# Side-chain swaps in an antibody against a Caldivirga cyclophilin-like protein

The target is the cyclophilin TM1367-like domain-containing protein from Caldivirga, or possibly one domain of it.

Target sequence: MNVQSKAVVLKFQNGEVVVRLDMARSPITATRLLNALPVSTPFTRIGSLITIPLDLGSLPETFEVKARRGELCYRPNTKQLILATEDTQIGTRINPLGIVVSNIDLLDSIKPGIVTIIPVNIEGKAS

Starting antibody Fv, with VH and VL each numbered sequentially: VH: EVTLKESGPALVKPTQTLTLTCTFSGFSLSTEIVLVGWIRQPPGKALEWLANILTNIDEYYNPSLKNRLTISKDTSKNQVVLTMTNMDPVDTATYYCARSGSGSYDVWGQGTMVTVSS VL: DIQMTQSPSSLSASVGDRVTITCLASEDIPFGLAWYQQKPGKAPKLLILAADNLESGVPSRFSGSGSGTDYTLTISSLQPEDFATYYCQQQDLGLSTFGGGTKVEIK

Nothing here has been made or tested in a lab, so all structures and effects on binding are predictions.

## CDR-L3 and the VH contacts around target P27

What happens when VL G94Q and VL L95V go in together? The variant scores far below the starting design. VL G94 originally grazes target D22 and A24, while VL L95 rests against target S127. After the swaps, the antibody cannot be placed reliably. Glutamine may need room that glycine does not, but either swap could be responsible.

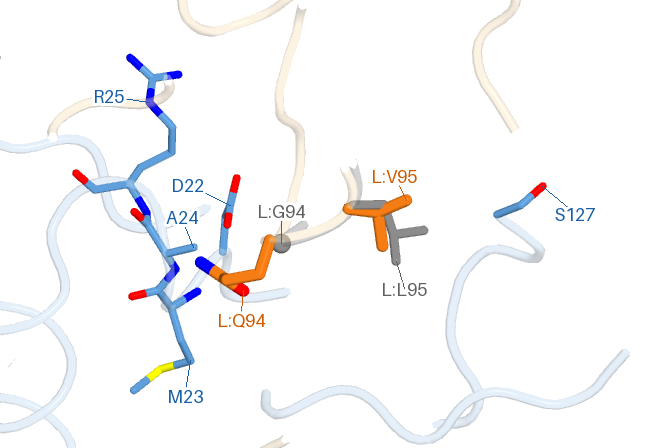
VL G94Q and L95V are laid onto the earlier pose near target D22, A24 and S127, with old side chains gray, new ones orange and target residues blue. These views use one predicted model apiece and draw its polar contacts as dashes; a bond that most other predictions lack is treated as absent in the text.

How about VH I33N with VL L93E? This pair also lands far below the start, with no trustworthy pose. Both swaps replace hydrophobic contacts: VH I33 lies against target P27 and T31, and VL L93 against target R20 and D22. A glutamate might be repelled by that aspartate, though the two effects cannot be separated.

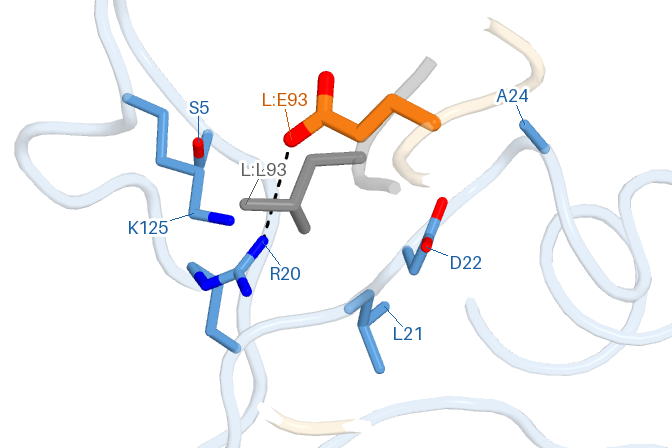
VL L93E is shown with target R20, L21, D22 and K125.

What does VL L93F do alone? It scores above the start and becomes the best design so far. Phenylalanine keeps leucine's contacts and the backbone hydrogen bond to target D22, and also reaches target L21 and I99. The larger ring probably covers this hydrophobic patch more fully.

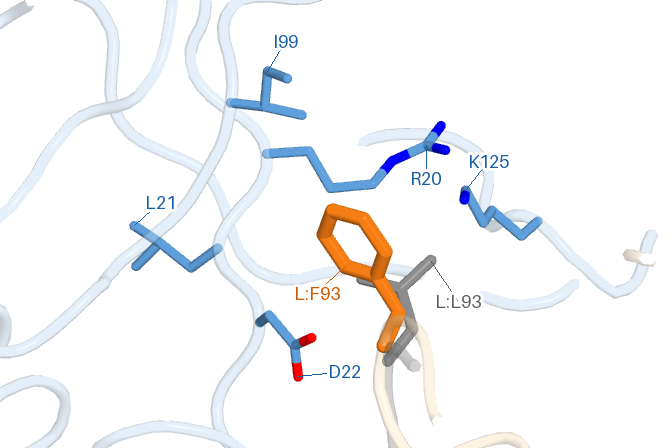
VL L93F appears beside target R20, L21, D22 and I99.

With that ring in place, how does VH L54M fare? It falls far below the best design so far. Leucine sits against target M23 and P27, whereas the methionine variant has no dependable placement. Both side chains are hydrophobic, which suggests that shape or flexibility matters here.

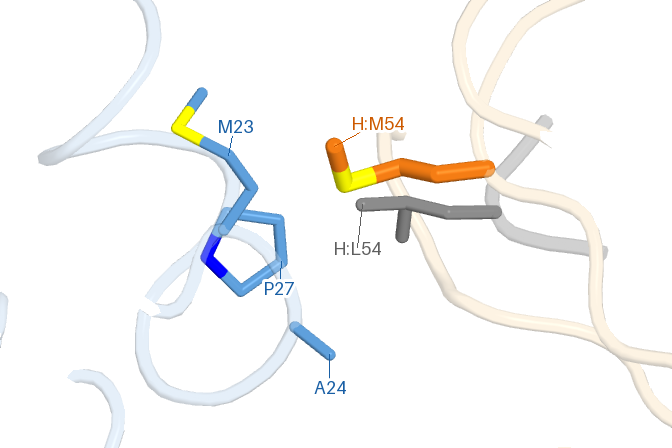
VH L54M is drawn with target M23, A24 and P27.

## CDR-L1 and the hydrophobic contacts of CDR-H2 and CDR-L3

What comes of pairing VL F31W with VL G32S? The variant scores above the best design so far, and both swaps carry forward. The phenylalanine contacts target D22, R25, E71 and P96, while tryptophan lies against target K66 instead. Serine brushes target R25 and E64, where glycine has no lasting contact, and VH P63 meets target S127. The interface seems to resettle, and neither swap can take sole credit.

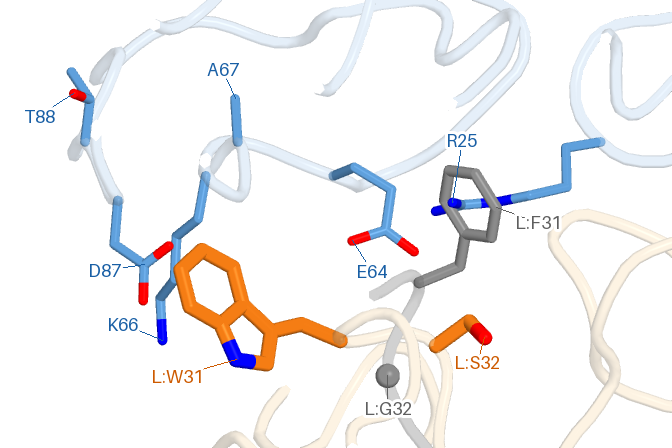
VL F31W and G32S are shown near target R25, E64 and K66, with the old binder laid onto the new pose.

Where do VH L54I and VL D28T leave the design? Together they score below the best design so far. Isoleucine keeps target M23 and P27 and adds A24, while VL position 28 only skims target R68 either way. VH P63 loses target S127. Isoleucine branches closer to the backbone and may fit less comfortably, but the second swap leaves that uncertain.

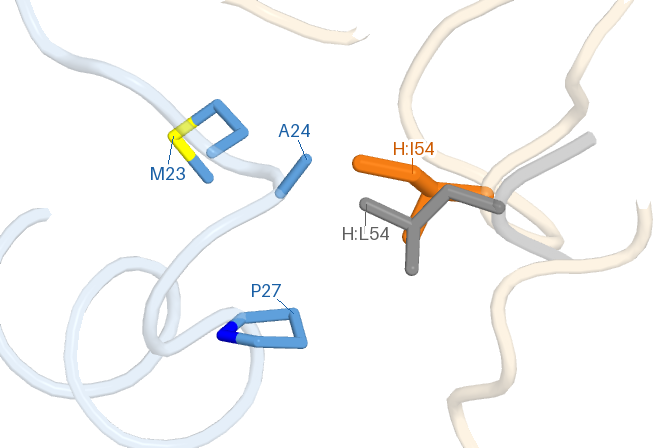
VH L54I appears with target M23, A24 and P27.

Does a bigger ring, VL F93W, change anything? The score stays about level, so phenylalanine remains. Tryptophan retains the same contacts and adds target K125, while VL A50 picks up target F63. Phenylalanine apparently already covers the useful part of the patch.

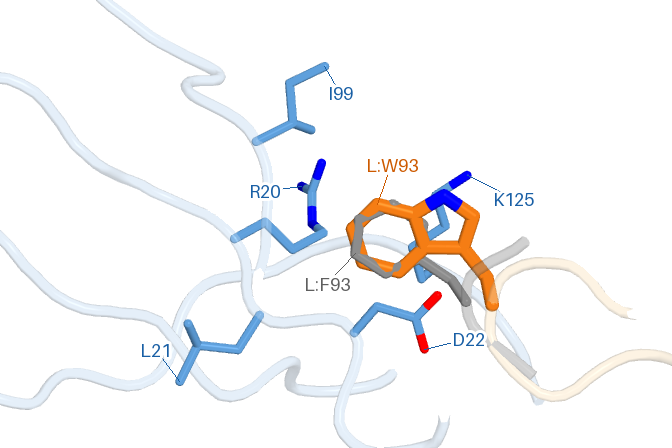
VL F93W is drawn among target R20, L21, D22, I99 and K125.

What if VL W31D trades a ring for a charge? It roughly ties the best design so far and is not kept. Aspartate still lies against target K66 and now forms a salt bridge with it, and VL A50 again gains target F63. The charge pairing may make up for the lost ring surface.

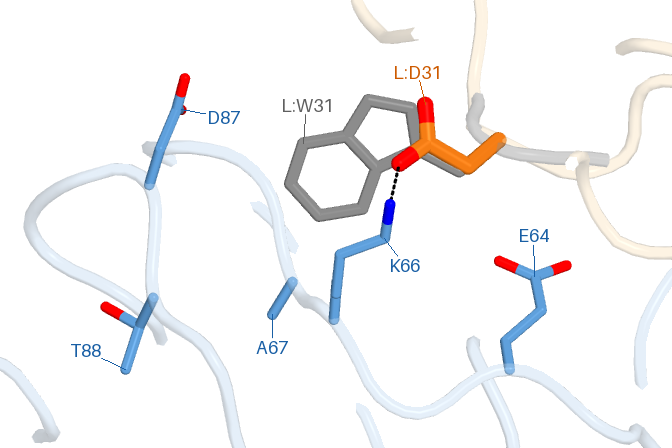
VL W31D is shown with target E64, K66 and A67.

## The VL loops around target R25, F63 and R68

Does shortening a side chain with VL I29V matter? The variant scores about the same, and isoleucine stays. Neither residue touches the target consistently, which probably explains why one carbon makes so little difference.

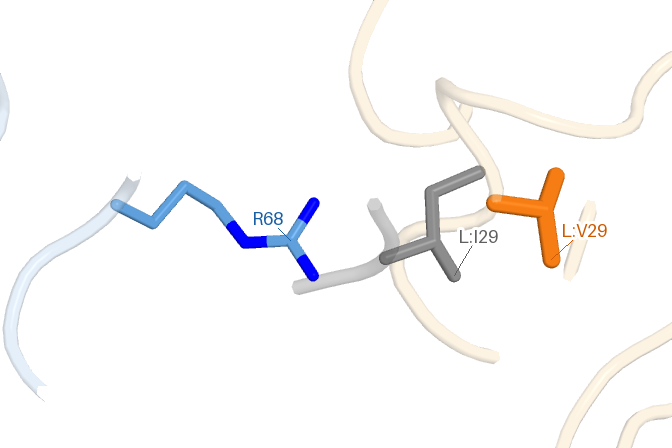
VL I29V is drawn with target R68.

Next door, what is the effect of VL P30N? It drops below the best design so far. Proline nestles against target R25 and R68. Asparagine keeps only the latter but hydrogen-bonds to target E71, and VL D28 gains a salt bridge to target R68. These polar links apparently fail to replace proline's packing or its stiffening of the loop.

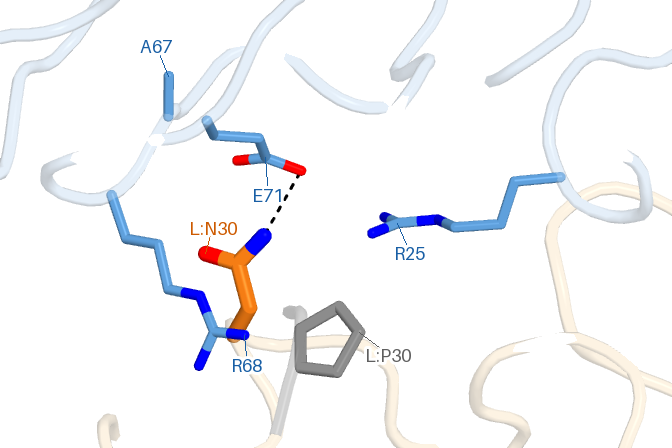
VL P30N appears near target R25, R68 and E71.

How do VL S32P and VL D52E perform together? They score below the best design so far. Proline gives up serine's faint contacts with target R25 and E64, while neither acid at VL position 52 engages the target steadily. Proline might strain the loop, but the contacts alone explain little.

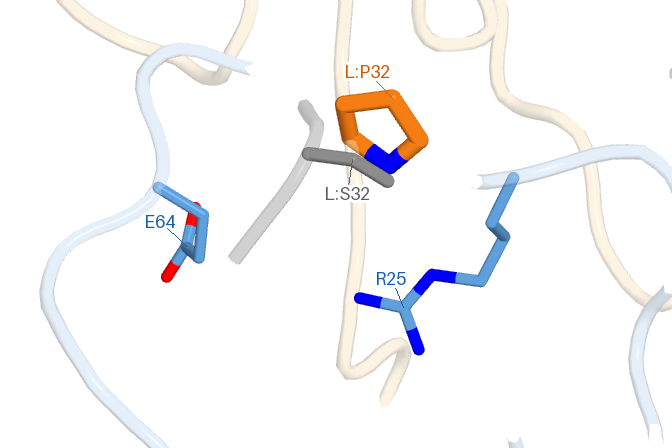
VL S32P is shown beside target R25 and E64.

And VL N53V with VL G94N? This variant comes in far below the best design so far, and its pose is unreliable. Beforehand, VL N53 just brushes target F63, and VL G94 is equally light on target D22 and A24. Both variants that replace this glycine fare very poorly, hinting at tight space or a special backbone shape, although each includes another swap.

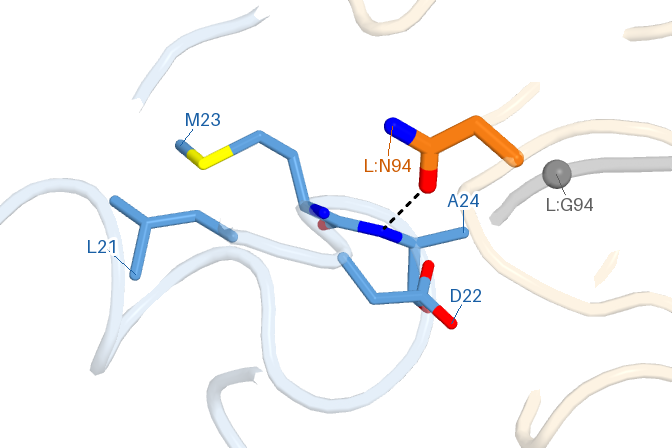
VL G94N is drawn with target L21, D22, M23 and A24.

## The VH loops and the surface around target K66

What follows from two isoleucine-to-leucine swaps, VH I57L and VL I29L? The result is about even with the best design so far, and neither is kept. VH position 57 loses target M23, while VL L29 grazes target R68. Elsewhere, VH N56 hydrogen-bonds to target T31, VH S102 makes a backbone hydrogen bond to target R25, and VL W31 reaches target I99. The gains and the loss may simply cancel.

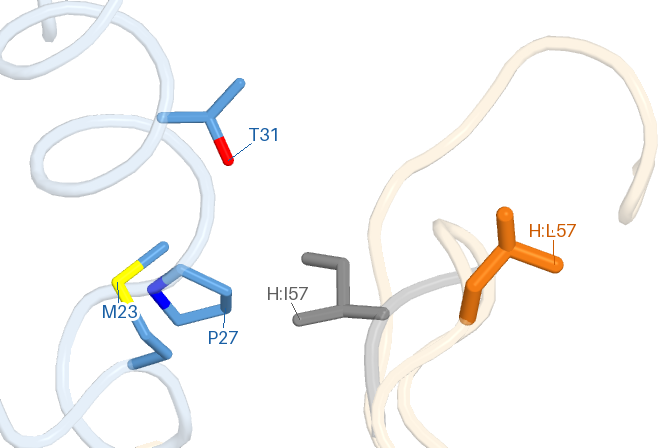
VH I57L appears with target M23, P27 and T31.

How does VH S102G combine with VL W31Y? The pair scores above the best design so far and takes its place. Tyrosine extends tryptophan's contact with target K66 to A67 and R68. Glycine gives up serine's hydrogen bond to the target E61 backbone and its packing against target T62, leaving only glancing contacts. VL A50 gains target E64, and target S127 trades VH P63 for VH Y61 and a backbone hydrogen bond with VH E59. Broader tyrosine contact or a more flexible CDR-H3 could each contribute.

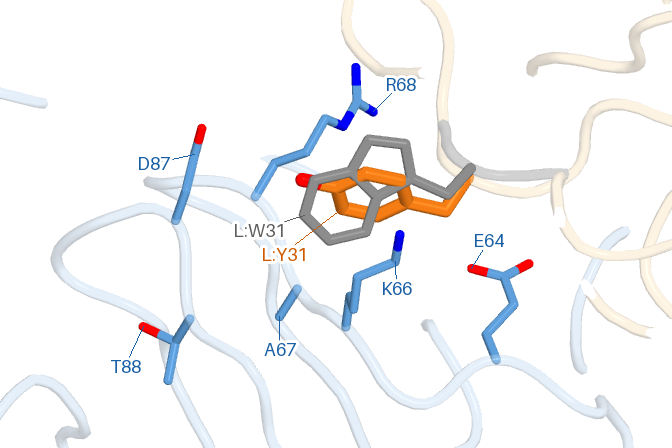
VL W31Y is shown with target E64, K66, A67 and R68.

What about VH Y61A alongside VL D52Y? The score is essentially unchanged, so neither swap carries forward. Alanine loses target S127, and the VH E59 hydrogen bond goes too. At VL position 52, tyrosine replaces the salt bridge that aspartate now makes to target K66 with packing and a hydrogen bond. Either the effects offset each other or these contacts matter little.

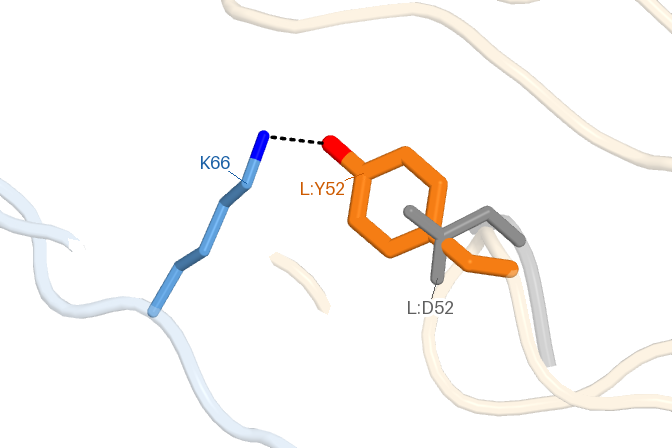
VL D52Y is drawn beside target K66.

## The whole interface

The best design overall carries VH S102G with VL F31Y, G32S and L93F. It scores far above the start, and its interface is predicted with confidence.

Its sequence: VH: EVTLKESGPALVKPTQTLTLTCTFSGFSLSTEIVLVGWIRQPPGKALEWLANILTNIDEYYNPSLKNRLTISKDTSKNQVVLTMTNMDPVDTATYYCARSGGGSYDVWGQGTMVTVSS VL: DIQMTQSPSSLSASVGDRVTITCLASEDIPYSLAWYQQKPGKAPKLLILAADNLESGVPSRFSGSGSGTDYTLTISSLQPEDFATYYCQQQDFGLSTFGGGTKVEIK

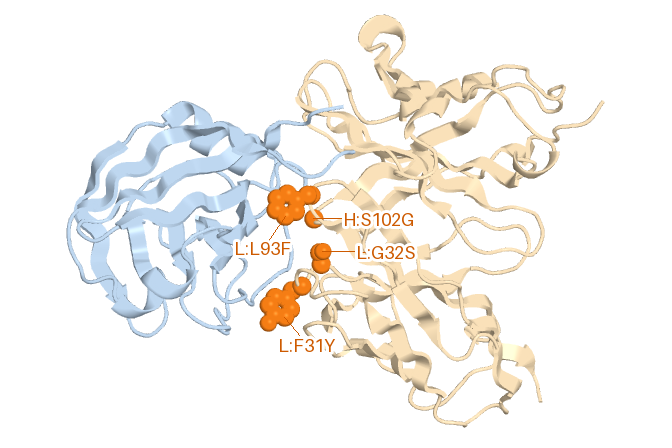
The final complex shows the target in pale blue and the binder in pale orange, with side chains that differ from the start as orange spheres.

The predictions favor an aromatic ring at VL position 93 to cover target R20, L21, D22 and I99, and phenylalanine is enough. They also favor leucine at VH position 54 against target M23 and P27, and proline at VL position 30 against target R25 and R68. VL position 31 can engage target K66 with a ring or an acid. The top combination uses tyrosine there, with serine at VL position 32 and glycine at VH position 102, though their separate contributions are unknown.

The clearest swaps to avoid are VH L54M and VL P30N. Paired swaps also argue, less directly, against replacing VL G94, making VH I33 polar, or putting an acid at VL position 93 or proline at VL position 32. On this surface, predicted binding seems to depend more on well-fitted packing than on extra hydrogen bonds and salt bridges.